A death domain-containing protein from the sponge Amphimedon queenslandica poses a mixed chemical problem. Its surface sets greasy and aromatic side chains beside charged ones, so an antibody must cover the former without stranding the latter away from water.

Target sequence: MSTVRRRVFLLGINQLRLVRDVLKESNFIDAKWFDLGVELDLPYPQLKNIEDTYVNNPSRCLRECLSLWLTSANNCTWESLASALERMNQKPAATYGVPFESKLKL

Starting antibody Fv: VH: EVQLVESGGGVVQPGGSLRLSCVASGFILLFYAMNWVRQAPGKGLEWVAFVSGVEGKKYYAESVRGRFTISRDDSKNTVFLQMDSLRPEDTAIYYCAKEKLTYIGGEYTFYLDHWGQGTLVTVSS VL: QSALTQPASVSGSPGQSITISCTGTSSNNIGDLAVSWYRQHPGEAPKAIIFDNSNRPSGISNRFSGSKFGNTASLTISGLQAEDEADYYCAADDDNNNLLFGGGTKVTVL

The two are predicted to dock like this:
Amino acid sequence: MSTVRRRVFLLGINQLRLVRDVLKESNFIDAKWFDLGVELDLPYPQLKNIEDTYVNNPSRCLRECLSLWLTSANNCTWESLASALERMNQKPAATYGVPFESKLKL
Amino acid sequence: EVQLVESGGGVVQPGGSLRLSCVASGFILLFYAMNWVRQAPGKGLEWVAFVSGVEGKKYYAESVRGRFTISRDDSKNTVFLQMDSLRPEDTAIYYCAKEKLTYIGGEYTFYLDHWGQGTLVTVSS
Amino acid sequence: QSALTQPASVSGSPGQSITISCTGTSSNNIGDLAVSWYRQHPGEAPKAIIFDNSNRPSGISNRFSGSKFGNTASLTISGLQAEDEADYYCAADDDNNNLLFGGGTKVTVL
Repeated sequence: MSTVRRRVFLLGINQLRLVRDVLKESNFIDAKWFDLGVELDLPYPQLKNIEDTYVNNPSRCLRECLSLWLTSANNCTWESLASALERMNQKPAATYGVPFESKLKL
Repeated sequence: EVQLVESGGGVVQPGGSLRLSCVASGFILLFYAMNWVRQAPGKGLEWVAFVSGVEGKKYYAESVRGRFTISRDDSKNTVFLQMDSLRPEDTAIYYCAKEKLTYIGGEYTFYLDHWGQGTLVTVSS
Repeated sequence: QSALTQPASVSGSPGQSITISCTGTSSNNIGDLAVSWYRQHPGEAPKAIIFDNSNRPSGISNRFSGSKFGNTASLTISGLQAEDEADYYCAADDDNNNLLFGGGTKVTVL
């Protein structure tokens, strides 16, 4: 039995649709996918490869970025996704249209 | 900064109802589990209820199960506690508290990293 | 009765170290559970000071340390200061999705 409490929900590739739906309902801007990948600590060469493979297709790039995260990272939880999104909102020059807290720290 | 502001407390007779609100700011409420914890006058802390983030799973202390309902409206960054069939022993300050999940040494744990100021509920004839 | 057992009070002089115990009951063994500790000054909300038995949240002085051996967790406050006068609560999750609190310990600085 895992030491993880029943209160922890771990995300894997089977939750890709759910994660995409949550981001879509939150009005995440698909063009920000690369920045999200950086905040999720994904390797830069792999993000660049996604960008170069799916040129001018930010929706597909986001899908591939999330697939990479859910298949390769060790700590895929809703809180780790939230932390990445929150760090993106704290960048000095950027305001993101995330409806959850789009106007709080921006 | 994370802030939690409770409201909705007051004086009510036994058998009555109250609805508490907890307005959150400084974090994306949807992704975090939230708790209500109460403290009767001169007494210790007692956990009351829990609601998870995206999944919306709910758990209750035995002392309130069937009478209290926790809920959330993530579009308004607000958590609620509907309290029905109130009893004098429900008299307490009710705190809203945010969970933080940590991953240390290959294990997940959590704690209540932010608490509101509390709202007083008095159940008295 | 509280789900976890703490002494009702502990006192010490400024500069001394004190230790507060938190022991599971026969019904609530905490040996395999992560214990957190909360400080509450009079009239204020609780504030987390220790999580996962021994870790400090950001901004908490290293004068606070935690440990656990067997069914007993301990909070140690070194270099006791007047501001440490407060109530202290341990907490742990059980296997039934409950959050258990100790009864609380009043710390007095003499």

All structures and binding outcomes here are computed estimates, and none has been measured. Numbering runs sequentially along each chain, not by an antibody scheme. Binder residues carry VH or VL, and the rest belong to the target. Each mutant is compared with the parent, the best design so far.

Is VH V54W/L101T/Y108M predicted to enhance affinity, reduce it or leave it alone? To reduce it sharply. In the parent, VH V54 meets W78, VH L101 lies against T77 and E79, and VH Y108 spans V4, V8, L10, N75 and T77. The mutant cannot be placed reliably, so we cannot tell which change is responsible.

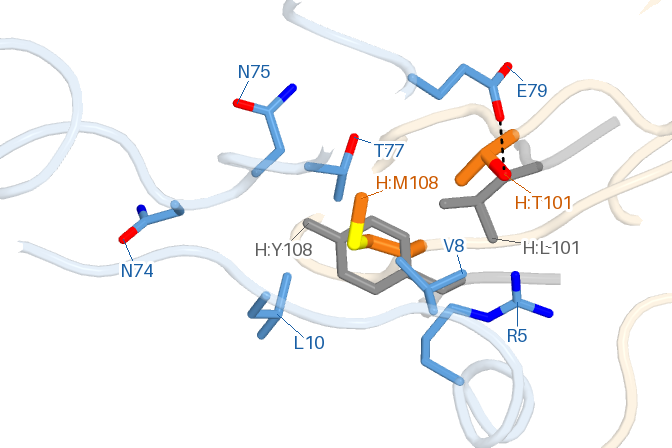
VH Y108M and L101T near target V8, L10, T77 and E79, with old side chains gray, new ones orange and target residues blue. Here and below, any dashes link polar atoms that lie close in one sampled model; the text goes by what most predictions agree on, which may be fewer bonds.

Does VH V54T/VL L33I sacrifice predicted binding strength? Yes, a great deal. The threonine hydrogen-bonds to W78 and the isoleucine reaches R5, but the binder moves and VH I28 loses L85 and E86. A hydroxyl may be a poor trade for a methyl in these greasy surroundings.

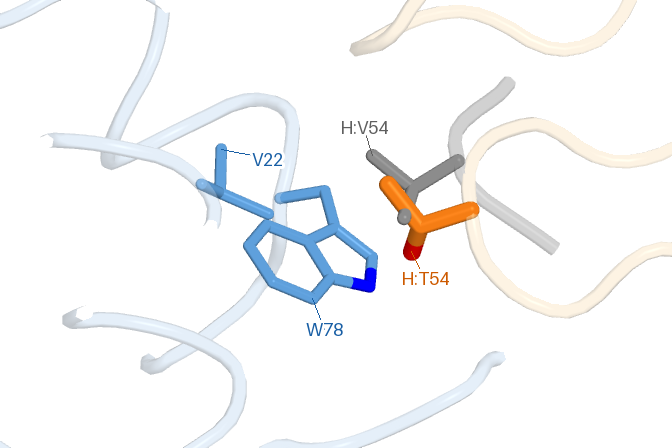
VH V54T beside target V22 and W78.

What does VH E55D/E99D do to the modelled bound state? It destabilises it severely. In the parent, VH E55 hydrogen-bonds to W78 and VH E99 forms a salt bridge with R7. Aspartate keeps the charge but is a carbon shorter, so reach may matter, though there is no trustworthy structure to check.

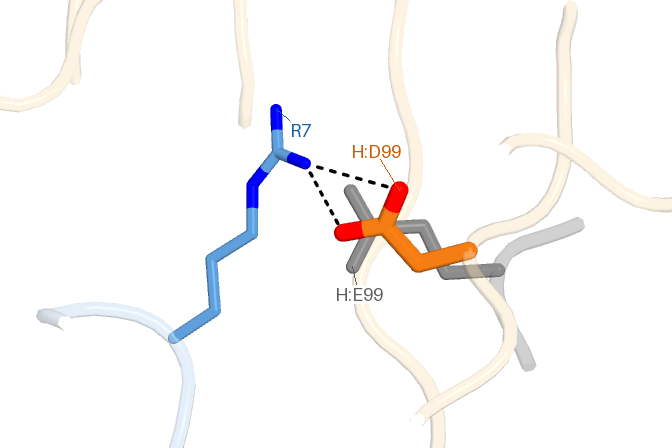
VH E99D beside target R7.

True or false: VH I28A/VL L33T weakens predicted binding. False, it strengthens it, and this mutant becomes the parent. The alanine in CDR-H1 gives up L85 and E86, while the CDR-L1 threonine settles against R5. The binder resettles, bringing VH V54 onto L18. Better coverage of that hydrophobic patch may explain the gain, but neither substitution can claim it alone.

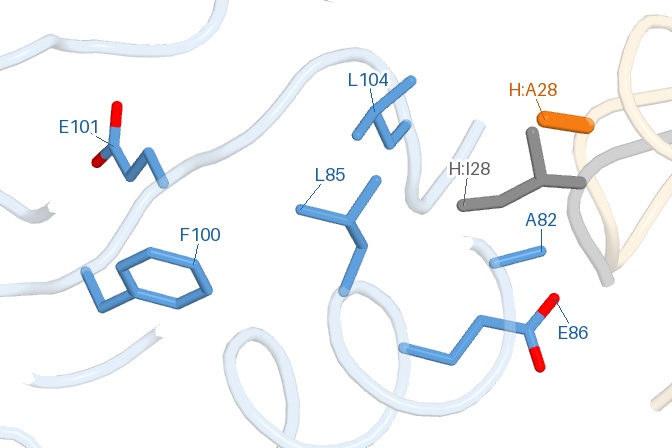
VH I28A near target L85 and E86.

Does VH G53P/Y108L/F110Y reduce predicted binding? No, it increases it, and we carry all three forward. The proline meets W78, which glycine did not, and may stiffen CDR-H2. The leucine keeps just V8 and L10, good aliphatic partners. The new tyrosine leaves R6 for R7 and V8, hydrogen-bonding to R7 as phenylalanine's side chain cannot. As the complex adjusts, VH K100 gains a salt bridge with E79, though VH E55 loses its bond to W78.

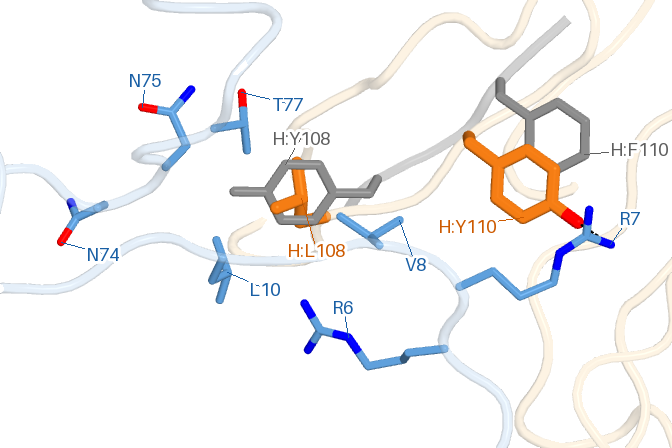
VH Y108L and F110Y near target R7, V8 and L10.

Which is predicted to bind more strongly, VH Y59R with VL T33Y/D95N, or the parent? The parent. The arginine still touches R7, but puts like charges together. The VL tyrosine loses contact with R5, and the neutral asparagine gives up a salt bridge to it. Poorer charge matching is a plausible cause.

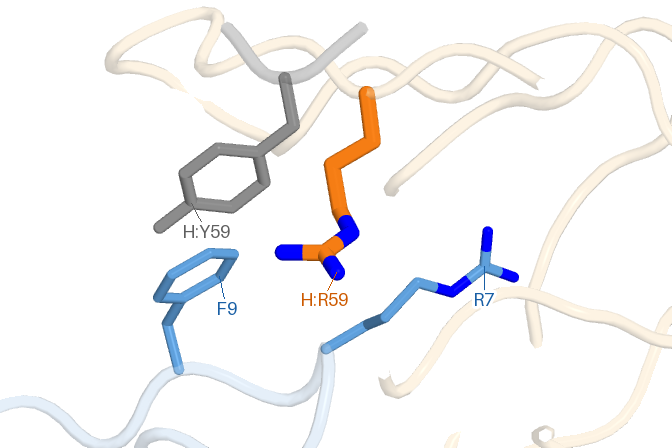
VH Y59R beside target R7 and F9.

How should we classify VH P53F/V54F with VL D32S? As strongly affinity-reducing in the prediction. VL D32 has no lasting contact to lose, but VH P53 and V54 sit against W78, the valine also reaching L18 and V22. No reliable complex emerges, perhaps because two phenyl rings overfill that space.

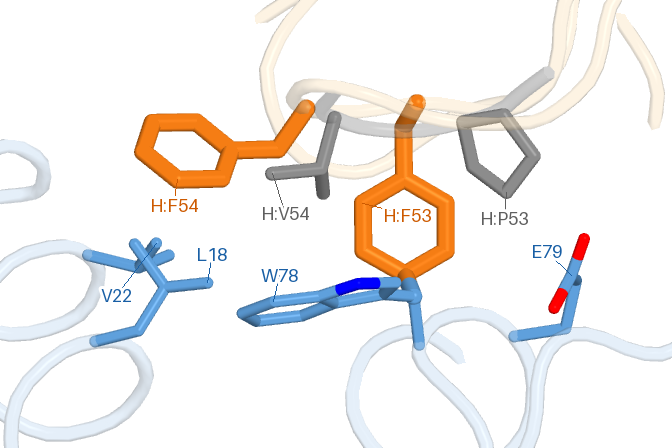
VH P53F and V54F near target L18, V22 and W78.

Does VH Y103D/G106P sacrifice predicted strength? No, strength improves, and this is the new parent. The tyrosine's contacts with N74 and N75 disappear, and neither new residue holds the target, although VH L108 picks up N75. The contacts hardly explain the gain; proline may help set the shape of CDR-H3.

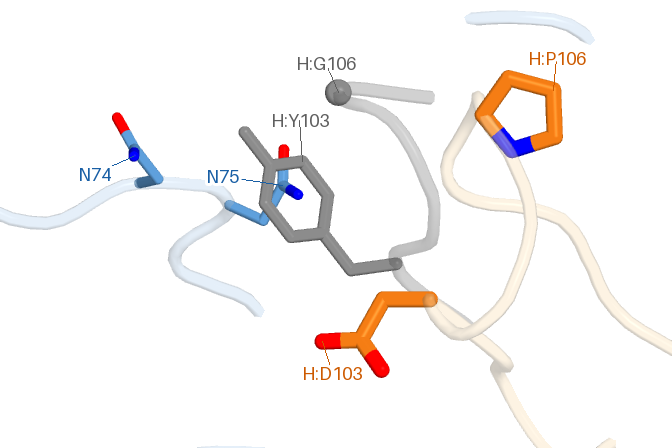
VH Y103D and G106P near target N74 and N75.

How does VH E107R/Y110R affect the modelled bound state? It is greatly destabilised. VH E107 only grazes R5, and its replacement finds no partner. VH R110 bonds to the backbone of R7 but loses the ring's packing, while VH W47 and VL N97 also lose their hold on R7. Added positive charge probably suits this arginine-rich stretch badly.

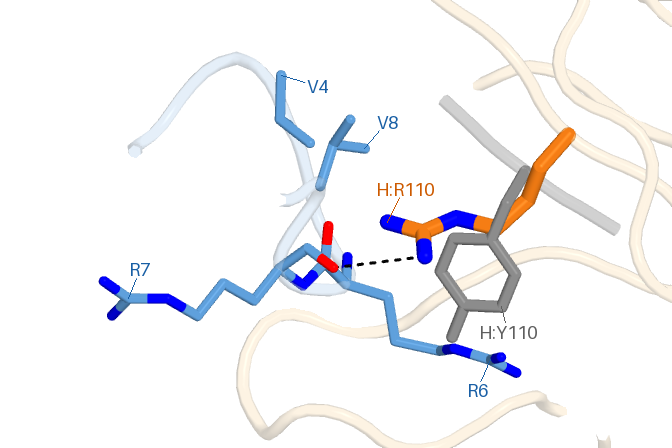
VH Y110R near target R6, R7 and V8.

True or false: VH F31D/E55D with VL D93Y makes a weaker predicted binder. True, far weaker, with no dependable model of the complex. In the parent, VH F31 nestles among V22, W78, A82 and L104, VH E55 meets S2 and L18, and VL D93 skims R6 and R7. Putting a carboxylate in that greasy hollow is likely costly, though the other changes may contribute.

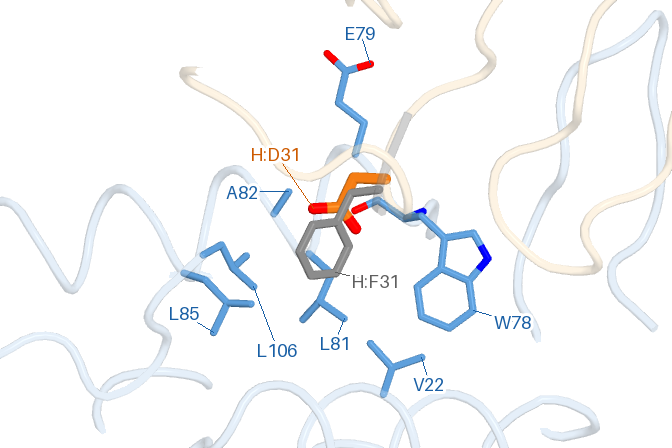
VH F31D near target V22, W78 and A82, with the mutant laid onto the parent's pose.

Does VH Y59K/E99L reduce predicted binding? Yes, it does. The lysine abandons the tyrosine's contacts with R7 and F9, and the leucine trades the R7 salt bridge for contact with F9. VH N35, W47 and F50 lose R7 too. New hydrophobic contact apparently cannot repay the loss of the arginine's cradle.

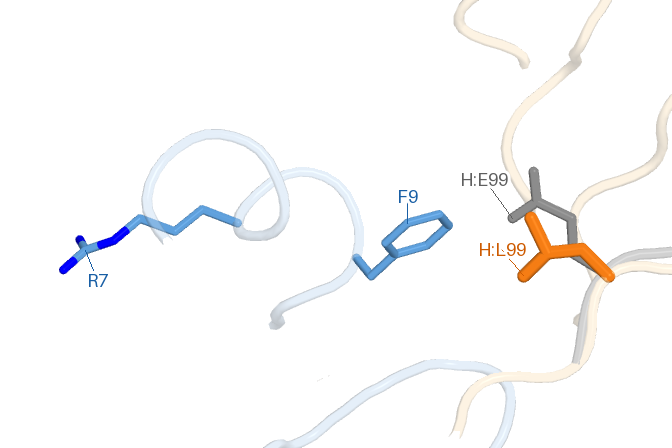
VH E99L beside target R7 and F9.

Rank VH S52V/Y110V against the parent: which is expected to bind more strongly? The parent. VH V52 touches F9 just as serine does. VH V110 still meets R7 but cannot hydrogen-bond to it, which suggests that the tyrosine offers more than bulk.

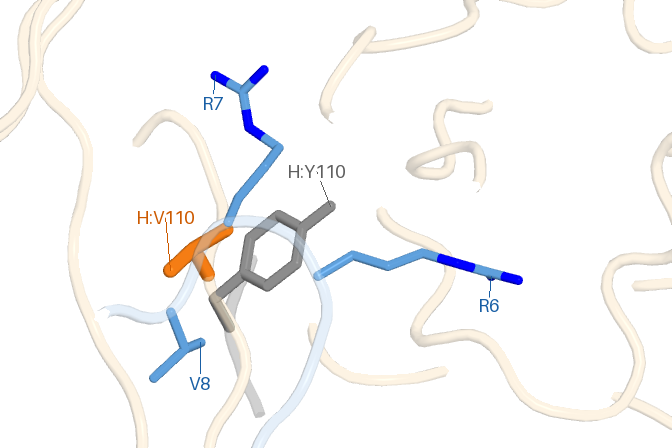
VH Y110V near target R6, R7 and V8.

Is VH F31M/Y32P/F50L enhancing, reducing or neutral for predicted affinity? Strongly reducing. The methionine keeps W78 but loses V22, A82 and L104. The proline only brushes E79, where tyrosine covers E79 and A82, and the leucine keeps F9 but not R7. The flat aromatic faces seem hard to replace, though proline may also distort CDR-H1.

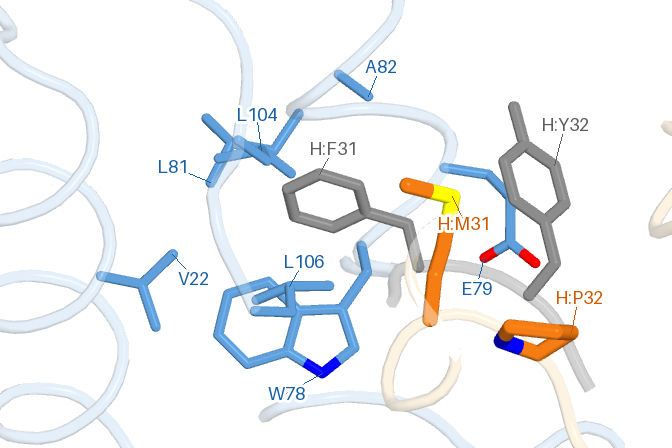
VH F31M and Y32P near target V22, W78, E79 and A82.

Does VH Y32R/K100A cost predicted binding strength? Yes, strength falls. The arginine gains a salt bridge to E86 but leaves A82. The alanine forfeits the bridge to E79, and VH L101 loses its backbone hydrogen bond there. The new ion pair does not seem to compensate.

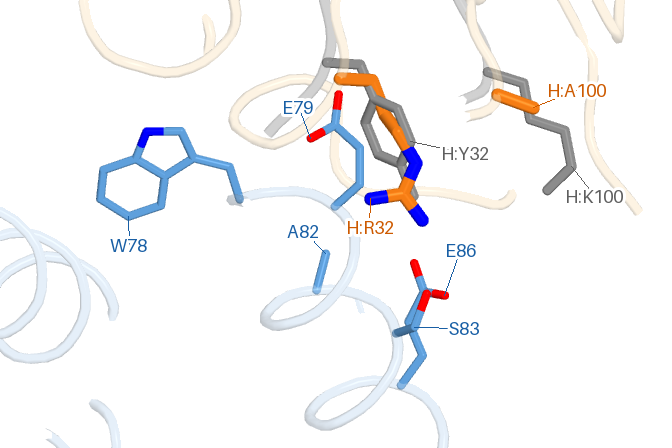
VH Y32R and K100A near target E79, A82 and E86.

What happens to the modelled bound state with VH Y32R/V54I? It is markedly destabilised. Isoleucine keeps the valine's partners, L18, V22 and W78. The arginine again leaves A82, now without bridging to E86, and VH K100 loses its bridge to E79. Neighbouring positive charges may interfere, but the contacts do not fully explain so large a drop.

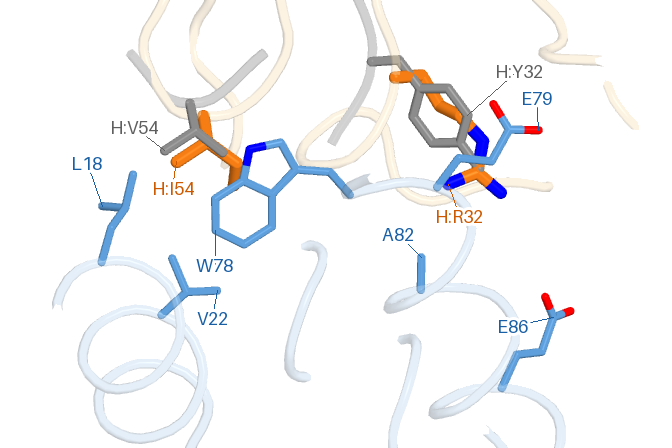
VH V54I and Y32R near target L18, V22, W78 and E79.

True or false: VH Y32P/VL N97Q weakens predicted binding. True, and by a lot. The glutamine keeps the backbone hydrogen bond to R7 and adds packing, but the proline releases E79 and A82, and VH V54 slips off V22. Suspicion falls on the lost tyrosine, although it is not tested alone.

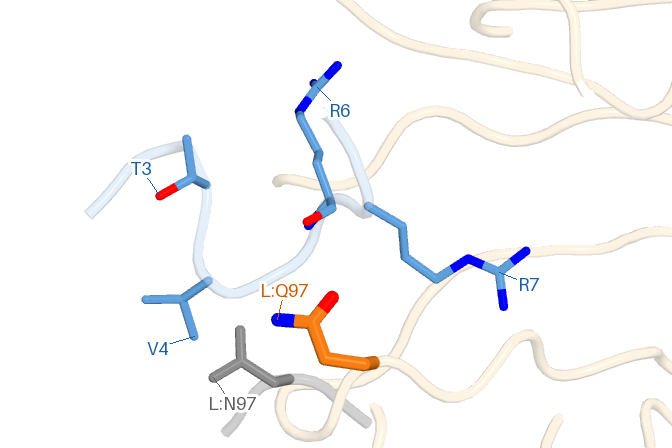
VL N97Q near target R6 and R7.

Does VH F50A/VL N98D reduce predicted binding? Yes, steeply. The alanine reaches neither R7 nor F9, and the aspartate makes no steady contact where asparagine grazes R7. VH N35 and W47 let go of R7, and VH S52 of F9, suggesting that the phenyl ring supports this whole cluster.

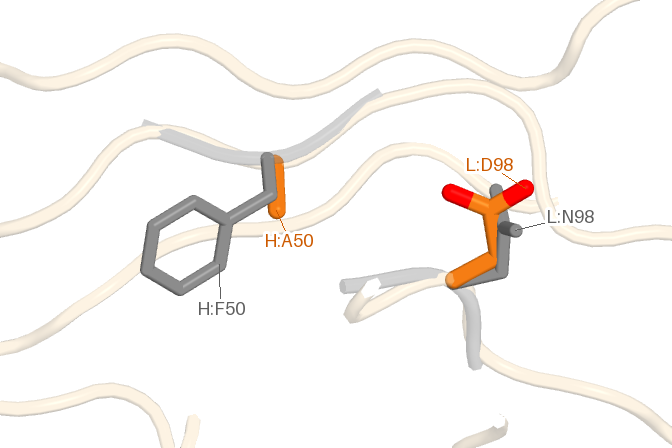
VH F50A and VL N98D, with the parent laid onto the mutant's pose and no target residue near enough to draw.

The best design overall carries VH I28A/G53P/Y103D/G106P/Y108L/F110Y and VL L33T. It is predicted to bind far better than the start, with a confidently modelled interface.

Final sequence: VH: EVQLVESGGGVVQPGGSLRLSCVASGFALLFYAMNWVRQAPGKGLEWVAFVSPVEGKKYYAESVRGRFTISRDDSKNTVFLQMDSLRPEDTAIYYCAKEKLTDIGPELTYYLDHWGQGTLVTVSS VL: QSALTQPASVSGSPGQSITISCTGTSSNNIGDTAVSWYRQHPGEAPKAIIFDNSNRPSGISNRFSGSKFGNTASLTISGLQAEDEADYYCAADDDNNNLLFGGGTKVTVL

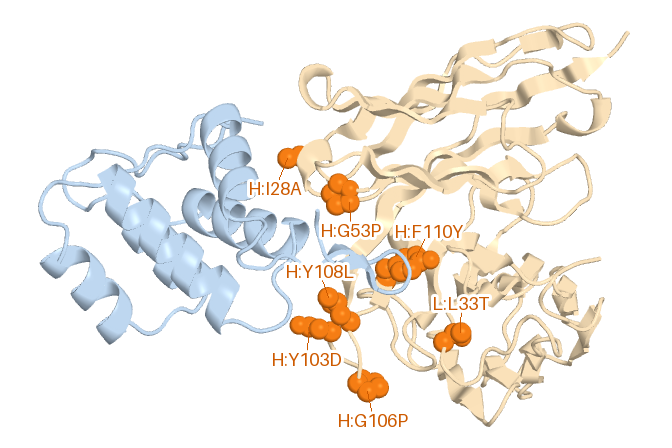
The final complex, target pale blue and binder pale orange, with side chains that differ from the start as orange spheres.

What, then, does this target want? Every substitution comes in company, so these lessons are inferences. Around R7, the predictions favor a cradle of aromatics (VH W47, F50, Y59 and Y110), with a charge partner in VH E99 and hydrogen bonds from VH N35, VH Y110 and VL N97. VH F50 and Y59 also cover F9, while VL D95 pairs with R6.

On the helical face around V22, W78 and A82, they favor aromatic VH F31 and Y32 beside compact, nonpolar VH P53 and V54. E79 suits the charge of VH K100 and the backbone of VH L101, and leucine at VH 108 suffices for V8 and L10. The predictions argue against adding positive charge near the target's arginines, shortening the glutamates at VH 55 and 99, enlarging or polarising VH V54, and stripping the rings from VH 31, 32, 50 or 110.